User: The target is a cyclic nucleotide-binding domain-containing protein from Pseudomonadota.

Target sequence: MRAPFLTTEILRDAPRQSFQAGDRVILCGQPTDRAYLVSKGSLINVSTRQVWKAGEVVSLTGFLALEEYIHDIEAVADTTTVLIQRSLFRMASDRENRMTWPLSVCLASAATAVIAS

Starting minibinder: MVLSSFYVLDPGIFLFDDDGNITVTLYLYDKNGELSRKYEGIAYKDGDDYKAEFKLLYKKDSKLSKKEEKKIEKIVEKAKEKFVKKLKKINQ

The two are predicted to dock like this:
Amino acid sequence: MRAPFLTTEILRDAPRQSFQAGDRVILCGQPTDRAYLVSKGSLINVSTRQVWKAGEVVSLTGFLALEEYIHDIEAVADTTTVLIQRSLFRMASDRENRMTWPLSVCLASAATAVIAS
Amino acid sequence: MVLSSFYVLDPGIFLFDDDGNITVTLYLYDKNGELSRKYEGIAYKDGDDYKAEFKLLYKKDSKLSKKEEKKIEKIVEKAKEKFVKKLKKINQ
């Protein structure tokens, strides 16, 4: 799990959303104001073919580094996600360590810049 | 031919270990979405500077050319350089 500080307790009241296989979950151009944690099923980046399974945050690098998602994300199977507002994500990461968020954003930004160039 | 120009470097979230070292796992995916390489990054303070080491943990058995291999290594090295620069700036 890439964000272990997103515990069941922290996410207790976060909304859930369900998708059927083939549904578009995230659209290119959509604001990164919320993250999607897969609780059941799997999602795929239709452009890069990267797959996310239960316990994974979809396009975490893009969520951290960008103002908008840059790829369409589709459900491969019937999928449930937890929707995590950016403020909640940051609060949870700050409880882990005050440096977690700025360092993670920095590395995500560096990864994005290298790929784009 | 630039068929592998669409590599995705997907870093994890930074974790602090019991000794105060900063660790991260980096994942490099190829154009087919398959995991190509996995690195364990560790950052530690060395005097007034931060140093980082990225240890290769996994490399997919692939038919990449030497040019492609060097391109991948350059991507990872650039990410490391930017990471170290940010660590220094934050710690000032």

Expert: Every structure and every change in binding described here is a prediction, not a measurement.

User: Does the binder mutation F14→W reduce binding to the target?

Expert: Yes, it is predicted to reduce it. The mutation enlarges an aromatic side chain in a loop, but neither version is placed reliably on the target, so contacts cannot explain the result. The starting design remains the baseline.

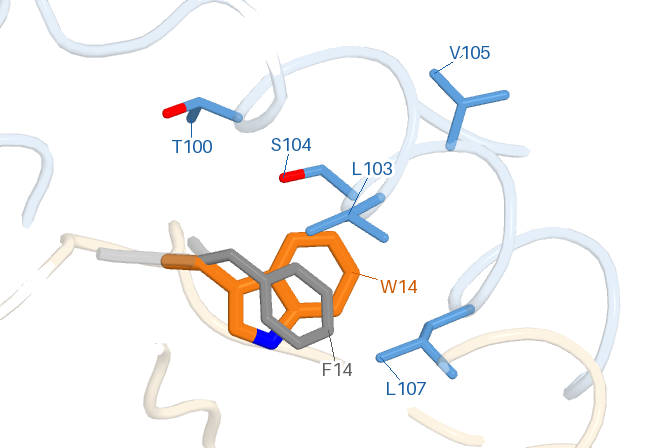
F14→W, with the old side chain in gray, the new one in orange, and target T100, L103, S104, V105 and L107 in blue. Dashes in these pictures mark polar contacts in a single prediction; the text counts only contacts that most of the models share.

User: Does Y29→S help or hurt?

Expert: It hurts, in the prediction. The binder's third strand trades an aromatic ring for a small polar group. The docking is uncertain before and after, leaving the cause open, and Y29 stays.

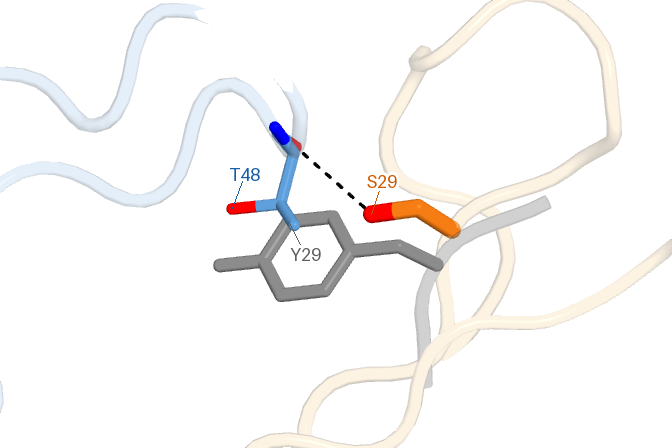
Y29→S with target T48, the old binder overlaid on the new pose.

User: Does D10→N weaken or strengthen the binder's grip?

Expert: It weakens the predicted grip. Asparagine removes a negative charge from the first strand at nearly the same size, but without a trustworthy pose, no particular contact can be blamed. D10 stays.

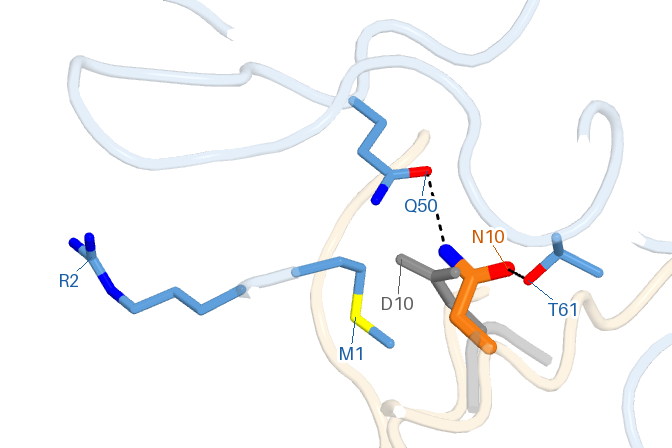
D10→N with target M1, R2, Q50 and T61.

User: Is the V24→D candidate a stronger binder than the baseline?

Expert: No, it is predicted to be weaker, and it is dropped. Aspartate generally suits strands less well than valine and might unsettle the binder's third strand, though neither design docks clearly enough to offer an explanation.

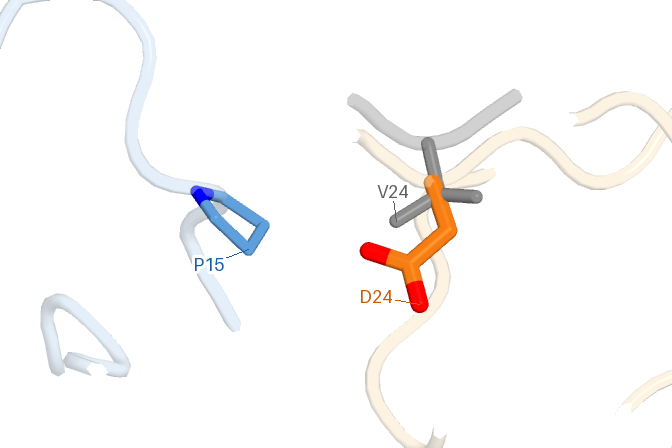
V24→D with target P15, the old binder overlaid on the new pose.

User: Would V8→S with A79→I hurt how this binder sticks?

Expert: No, the pair should help a great deal, actually. A defined pose now emerges: I79, in the binder's helix, rests against target A110, A111 and V114, while S8, in the first strand, only grazes target T48 and Q50. Isoleucine plausibly suits that nonpolar helical patch, where the alanines leave room, but this candidate cannot separate the mutations. Both enter the new baseline.

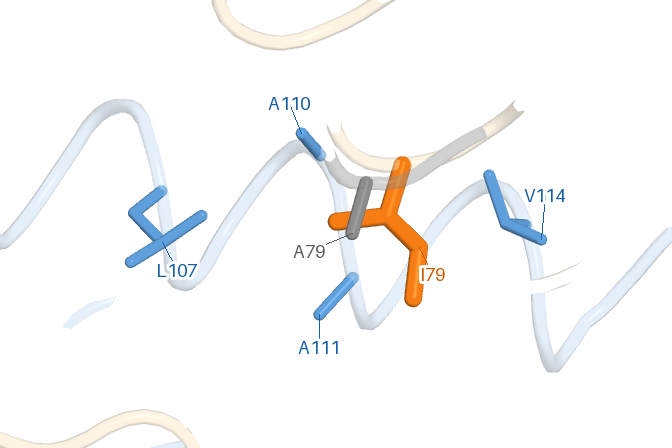
A79→I with target L107, A110, A111 and V114.

User: Does L87→A reduce binding?

Expert: Yes, computed binding falls. In the binder's helix, L87 leans on target L103, whereas alanine only skims M99 and L103. Binder K86 picks up contact with L103, apparently without making up for the lost hydrophobic bulk. L87 is kept.

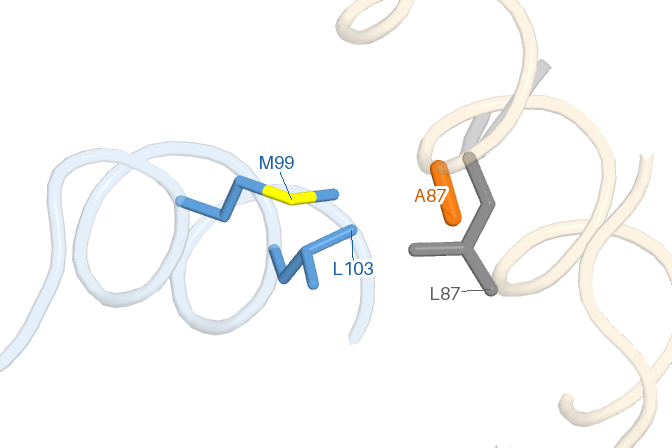
L87→A with target M99 and L103, the old binder overlaid on the new pose.

User: Does K82→Y help or hurt?

Expert: It hurts predicted binding badly. This helix lysine lies along target A110, A113 and V114, while tyrosine meets only A110. A flexible chain may follow the target's surface better than a rigid ring does. K82 stays.

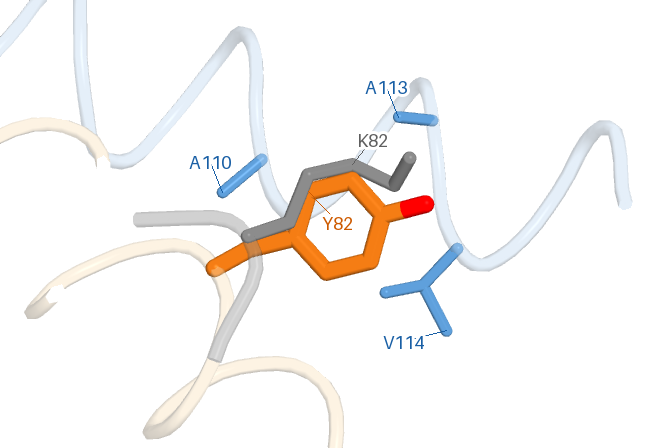
K82→Y with target A110, A113 and V114.

User: Does L9→N weaken or strengthen the grip?

Expert: It greatly weakens the modelled grip. L9, in the first strand, makes hydrophobic contact with target I115. Asparagine instead hydrogen-bonds to target Q50 and forms a backbone hydrogen bond with T61, while binder D10 loses its bonds to those same residues. The candidate seems to give up a nonpolar contact merely to displace existing polar ones, and it is set aside.

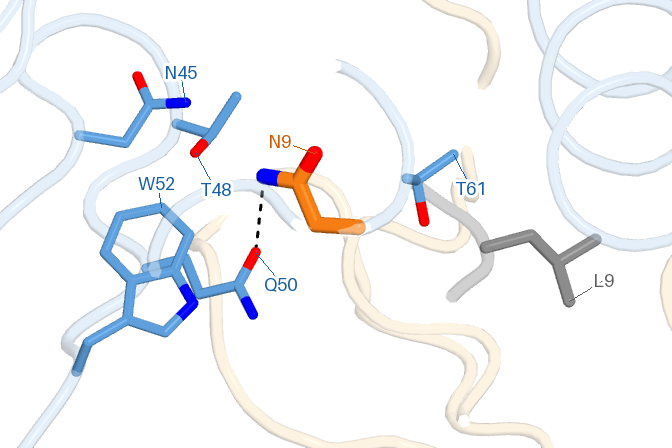
L9→N with target N45, T48, Q50, W52 and T61, the old binder overlaid on the new pose.

User: Is the candidate with V24→L and K82→E stronger than the baseline?

Expert: No, it is computed to be weaker. Leucine meets target L107 just as valine does. Glutamate keeps target A110 but loses A113 and V114, and binder S8 gains a hydrogen bond to target Q50. The reduced reach at position 82 resembles the tyrosine case, but either mutation could be responsible. Neither is kept.

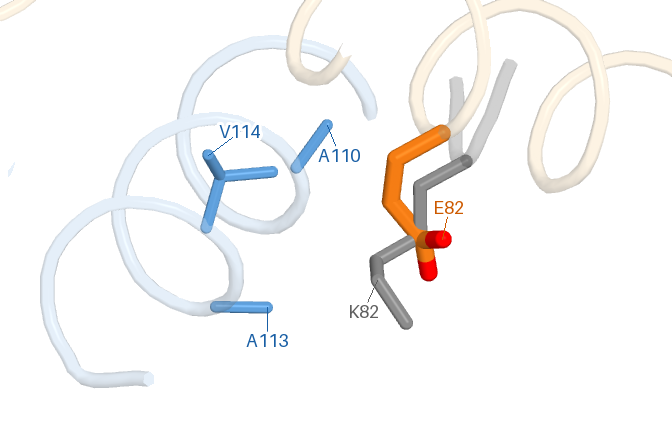
K82→E with target A110, A113 and V114.

User: Would K71→R hurt how the binder sticks?

Expert: No, it is expected to help. The helix lysine has no lasting contact with the target, while arginine brushes S117, the last residue of the target chain. Binder F16 also gains contact with target T100, and binder K86 with L103. Arginine's own touch is so light that the benefit may be indirect. R71 joins the baseline.

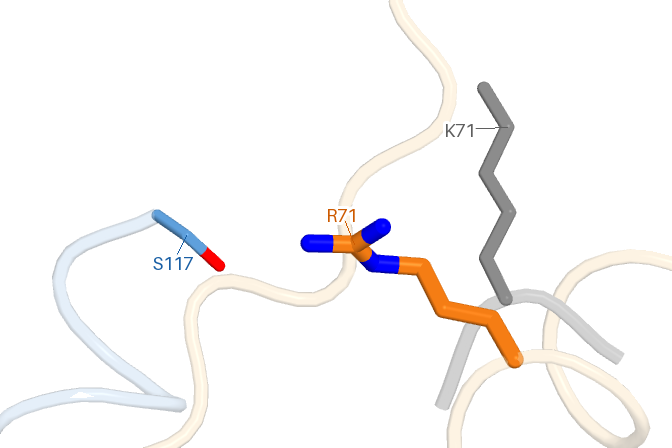
K71→R with target S117.

User: Does I79→F with F83→L reduce binding?

Expert: Yes, predicted binding drops sharply. In this baseline, I79 meets target A111, and phenylalanine extends that to L107 and A110. A helical turn away, position 83 shifts from target L103 to L107. Binder K82 and I90 gain contacts, but binder P11, F16 and K86 lose target A108, T100 and L103, respectively. Moving the ring may disturb the wider fit, though neither mutation can be singled out. Both are dropped.

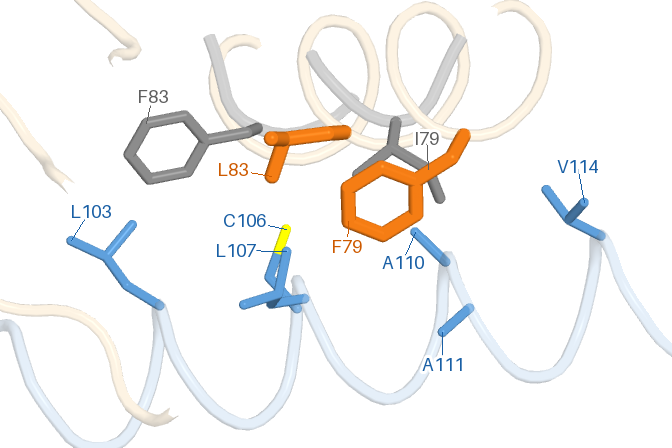
I79→F and F83→L with target L103, C106, L107, A110, A111 and V114.

User: Does F16→H with R71→L help or hurt?

Expert: The pair is predicted to hurt severely. F16, in the second strand, nestles among target N97, M99, T100 and L103, while the more polar histidine holds no stable contact. L71 loses the light touch on target S117. Binder F14 also lets go of target L103, S104 and L107, although binder D10, I13 and L15 gain contacts. Losing F16 looks like the larger cost, but that is an inference from a paired change. The baseline stands.

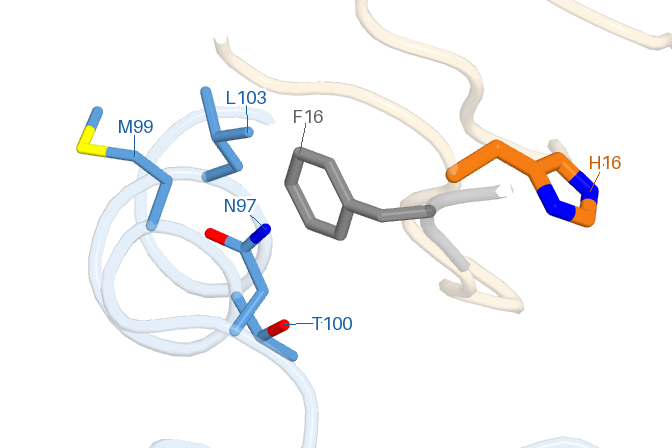
F16→H with target N97, M99, T100 and L103.

User: Does I90→L weaken or strengthen the grip?

Expert: Neither, the predicted grip is essentially unchanged. Near the end of the binder's helix, both side chains cover target M99, P102 and L103, as their similar size and chemistry would suggest. L90 adds a backbone hydrogen bond to target R98, and binder L87 reaches M99, without evident benefit. I90 stays.

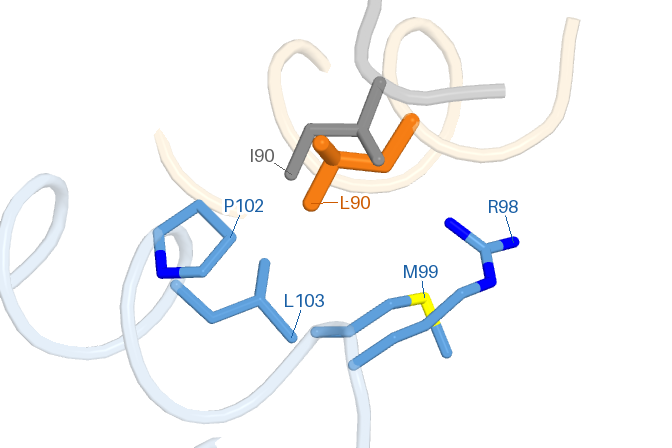
I90→L with target R98, M99, P102 and L103.

User: Is the I79→M candidate stronger than the baseline?

Expert: No, it is predicted to be about equivalent. Methionine spreads over target L107, A110 and A111, where isoleucine meets A111. Either nonpolar chain seems to fill the space adequately, so touching more residues need not help. I79 is retained.

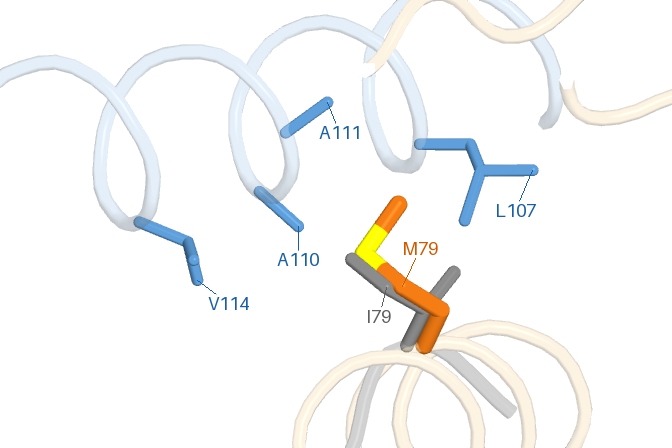
I79→M with target L107, A110, A111 and V114.

User: Would F14→P hurt how the binder sticks?

Expert: No, it is predicted to help greatly. Phenylalanine lies against target L103, S104 and L107, whereas proline keeps only L103 and S104, and binder P11 loses target T61. The contacts do not explain the gain. Proline restricts the backbone and may hold this loop in a shape that suits the target's helix. P14 joins the baseline.

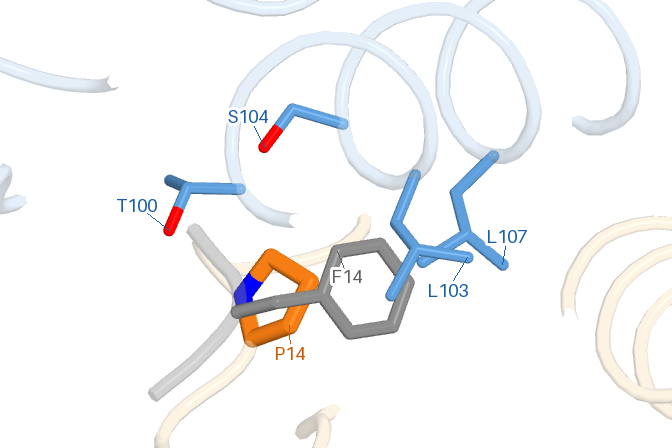
F14→P with target T100, L103, S104 and L107.

User: Does I79→A reduce binding?

Expert: Yes, it reduces modelled binding. Isoleucine sits against target A110 and A111, while alanine hardly reaches L107 and A110. Binder P11 also loses target A108, and binder K78 loses V114. Because this reversal leaves binder S8 in place, it supports a contribution from isoleucine itself, probably through filling space. I79 stays.

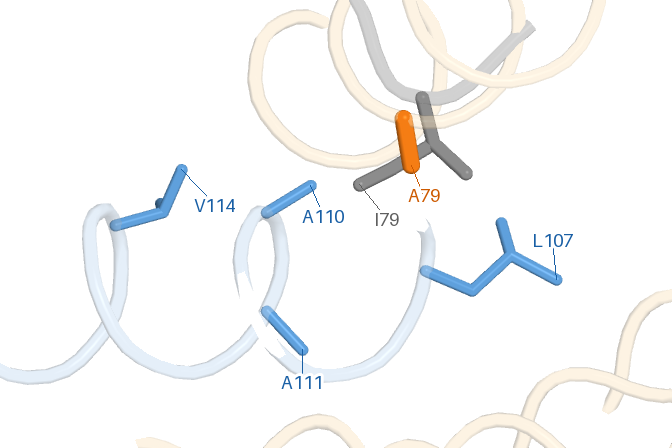
I79→A with target L107, A110, A111 and V114.

User: Does Y7→N with K31→S help or hurt?

Expert: Neither, according to the prediction. In the first strand, position 7 exchanges a faint touch on target I115 for contact with T48. Loop position 31 grazes target T48 as either lysine or serine. Both sites appear peripheral, though opposing effects could cancel. Neither mutation is carried forward.

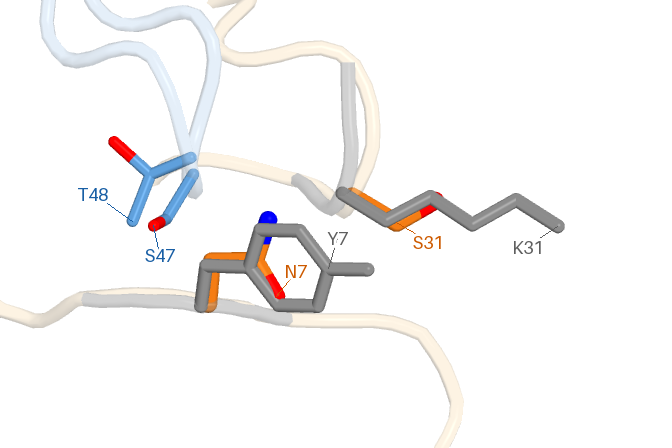
Y7→N and K31→S with target S47 and T48.

User: Does F16→I weaken or strengthen the grip?

Expert: Neither, the computed grip is about the same. Isoleucine keeps target N97 and M99 but loses T100 and L103, while binder P14 gains target L107. A smaller hydrophobic side chain apparently serves here without an aromatic ring. The baseline keeps F16.

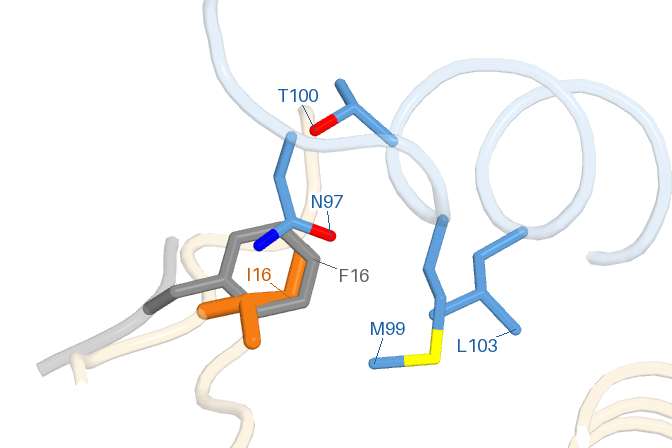
F16→I with target N97, M99, T100 and L103.

User: Which design comes out best overall?

Expert: It is the one carrying V8→S, F14→P, K71→R and A79→I. It is predicted to bind far better than the starting design, and its interface is modelled with confidence.

Final sequence: MVLSSFYSLDPGIPLFDDDGNITVTLYLYDKNGELSRKYEGIAYKDGDDYKAEFKLLYKKDSKLSKKEEKRIEKIVEKIKEKFVKKLKKINQ

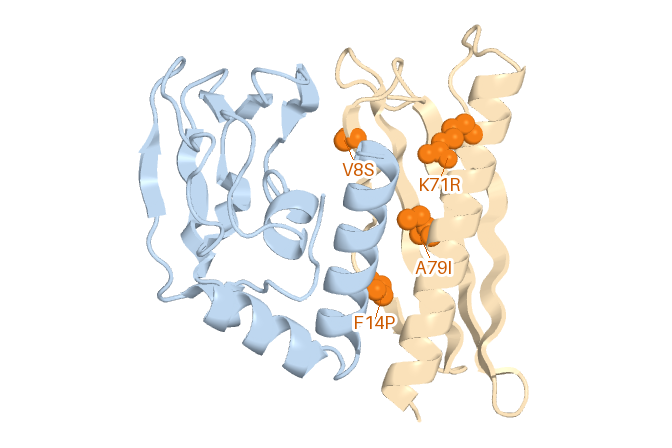
The whole final complex, with the target in pale blue, the binder in pale orange, and side chains that differ from the start as orange spheres.

User: What does this target want from a binder?

Expert: The predictions favor nonpolar coverage of the target's helical surface from M99 to I115. From the binder's helix, I79 covers target A110 and A111, F83 covers L103 and L107, and L87 and I90 gather around L103. Position 79 does well with isoleucine or methionine, and position 90 with isoleucine or leucine.

On the binder's strands and loop, they favor leucine at 9 against target A111 and I115, proline at 14 against L103 and S104, and a hydrophobic residue, phenylalanine or isoleucine, at 16 beside N97 and M99. Hydrogen bonds complete the modelled interface, linking binder D10 to target Q50 and T61, binder N91 to target R98, and the backbones of binder G33 and target T48. Arginine is preferred to lysine at binder position 71. Lysine is preferred to tyrosine at 82, although it meets only target A110 in the final complex, so reach alone may not explain that preference.

The predictions argue against alanine at binder positions 79 or 87 and asparagine at 9. They also disfavor V24→L with K82→E, I79→F with F83→L, and F16→H with R71→L, each judged only as a pair. Overall, they favor well-fitting hydrophobic side chains and a probably stiffer loop over simply adding contacts.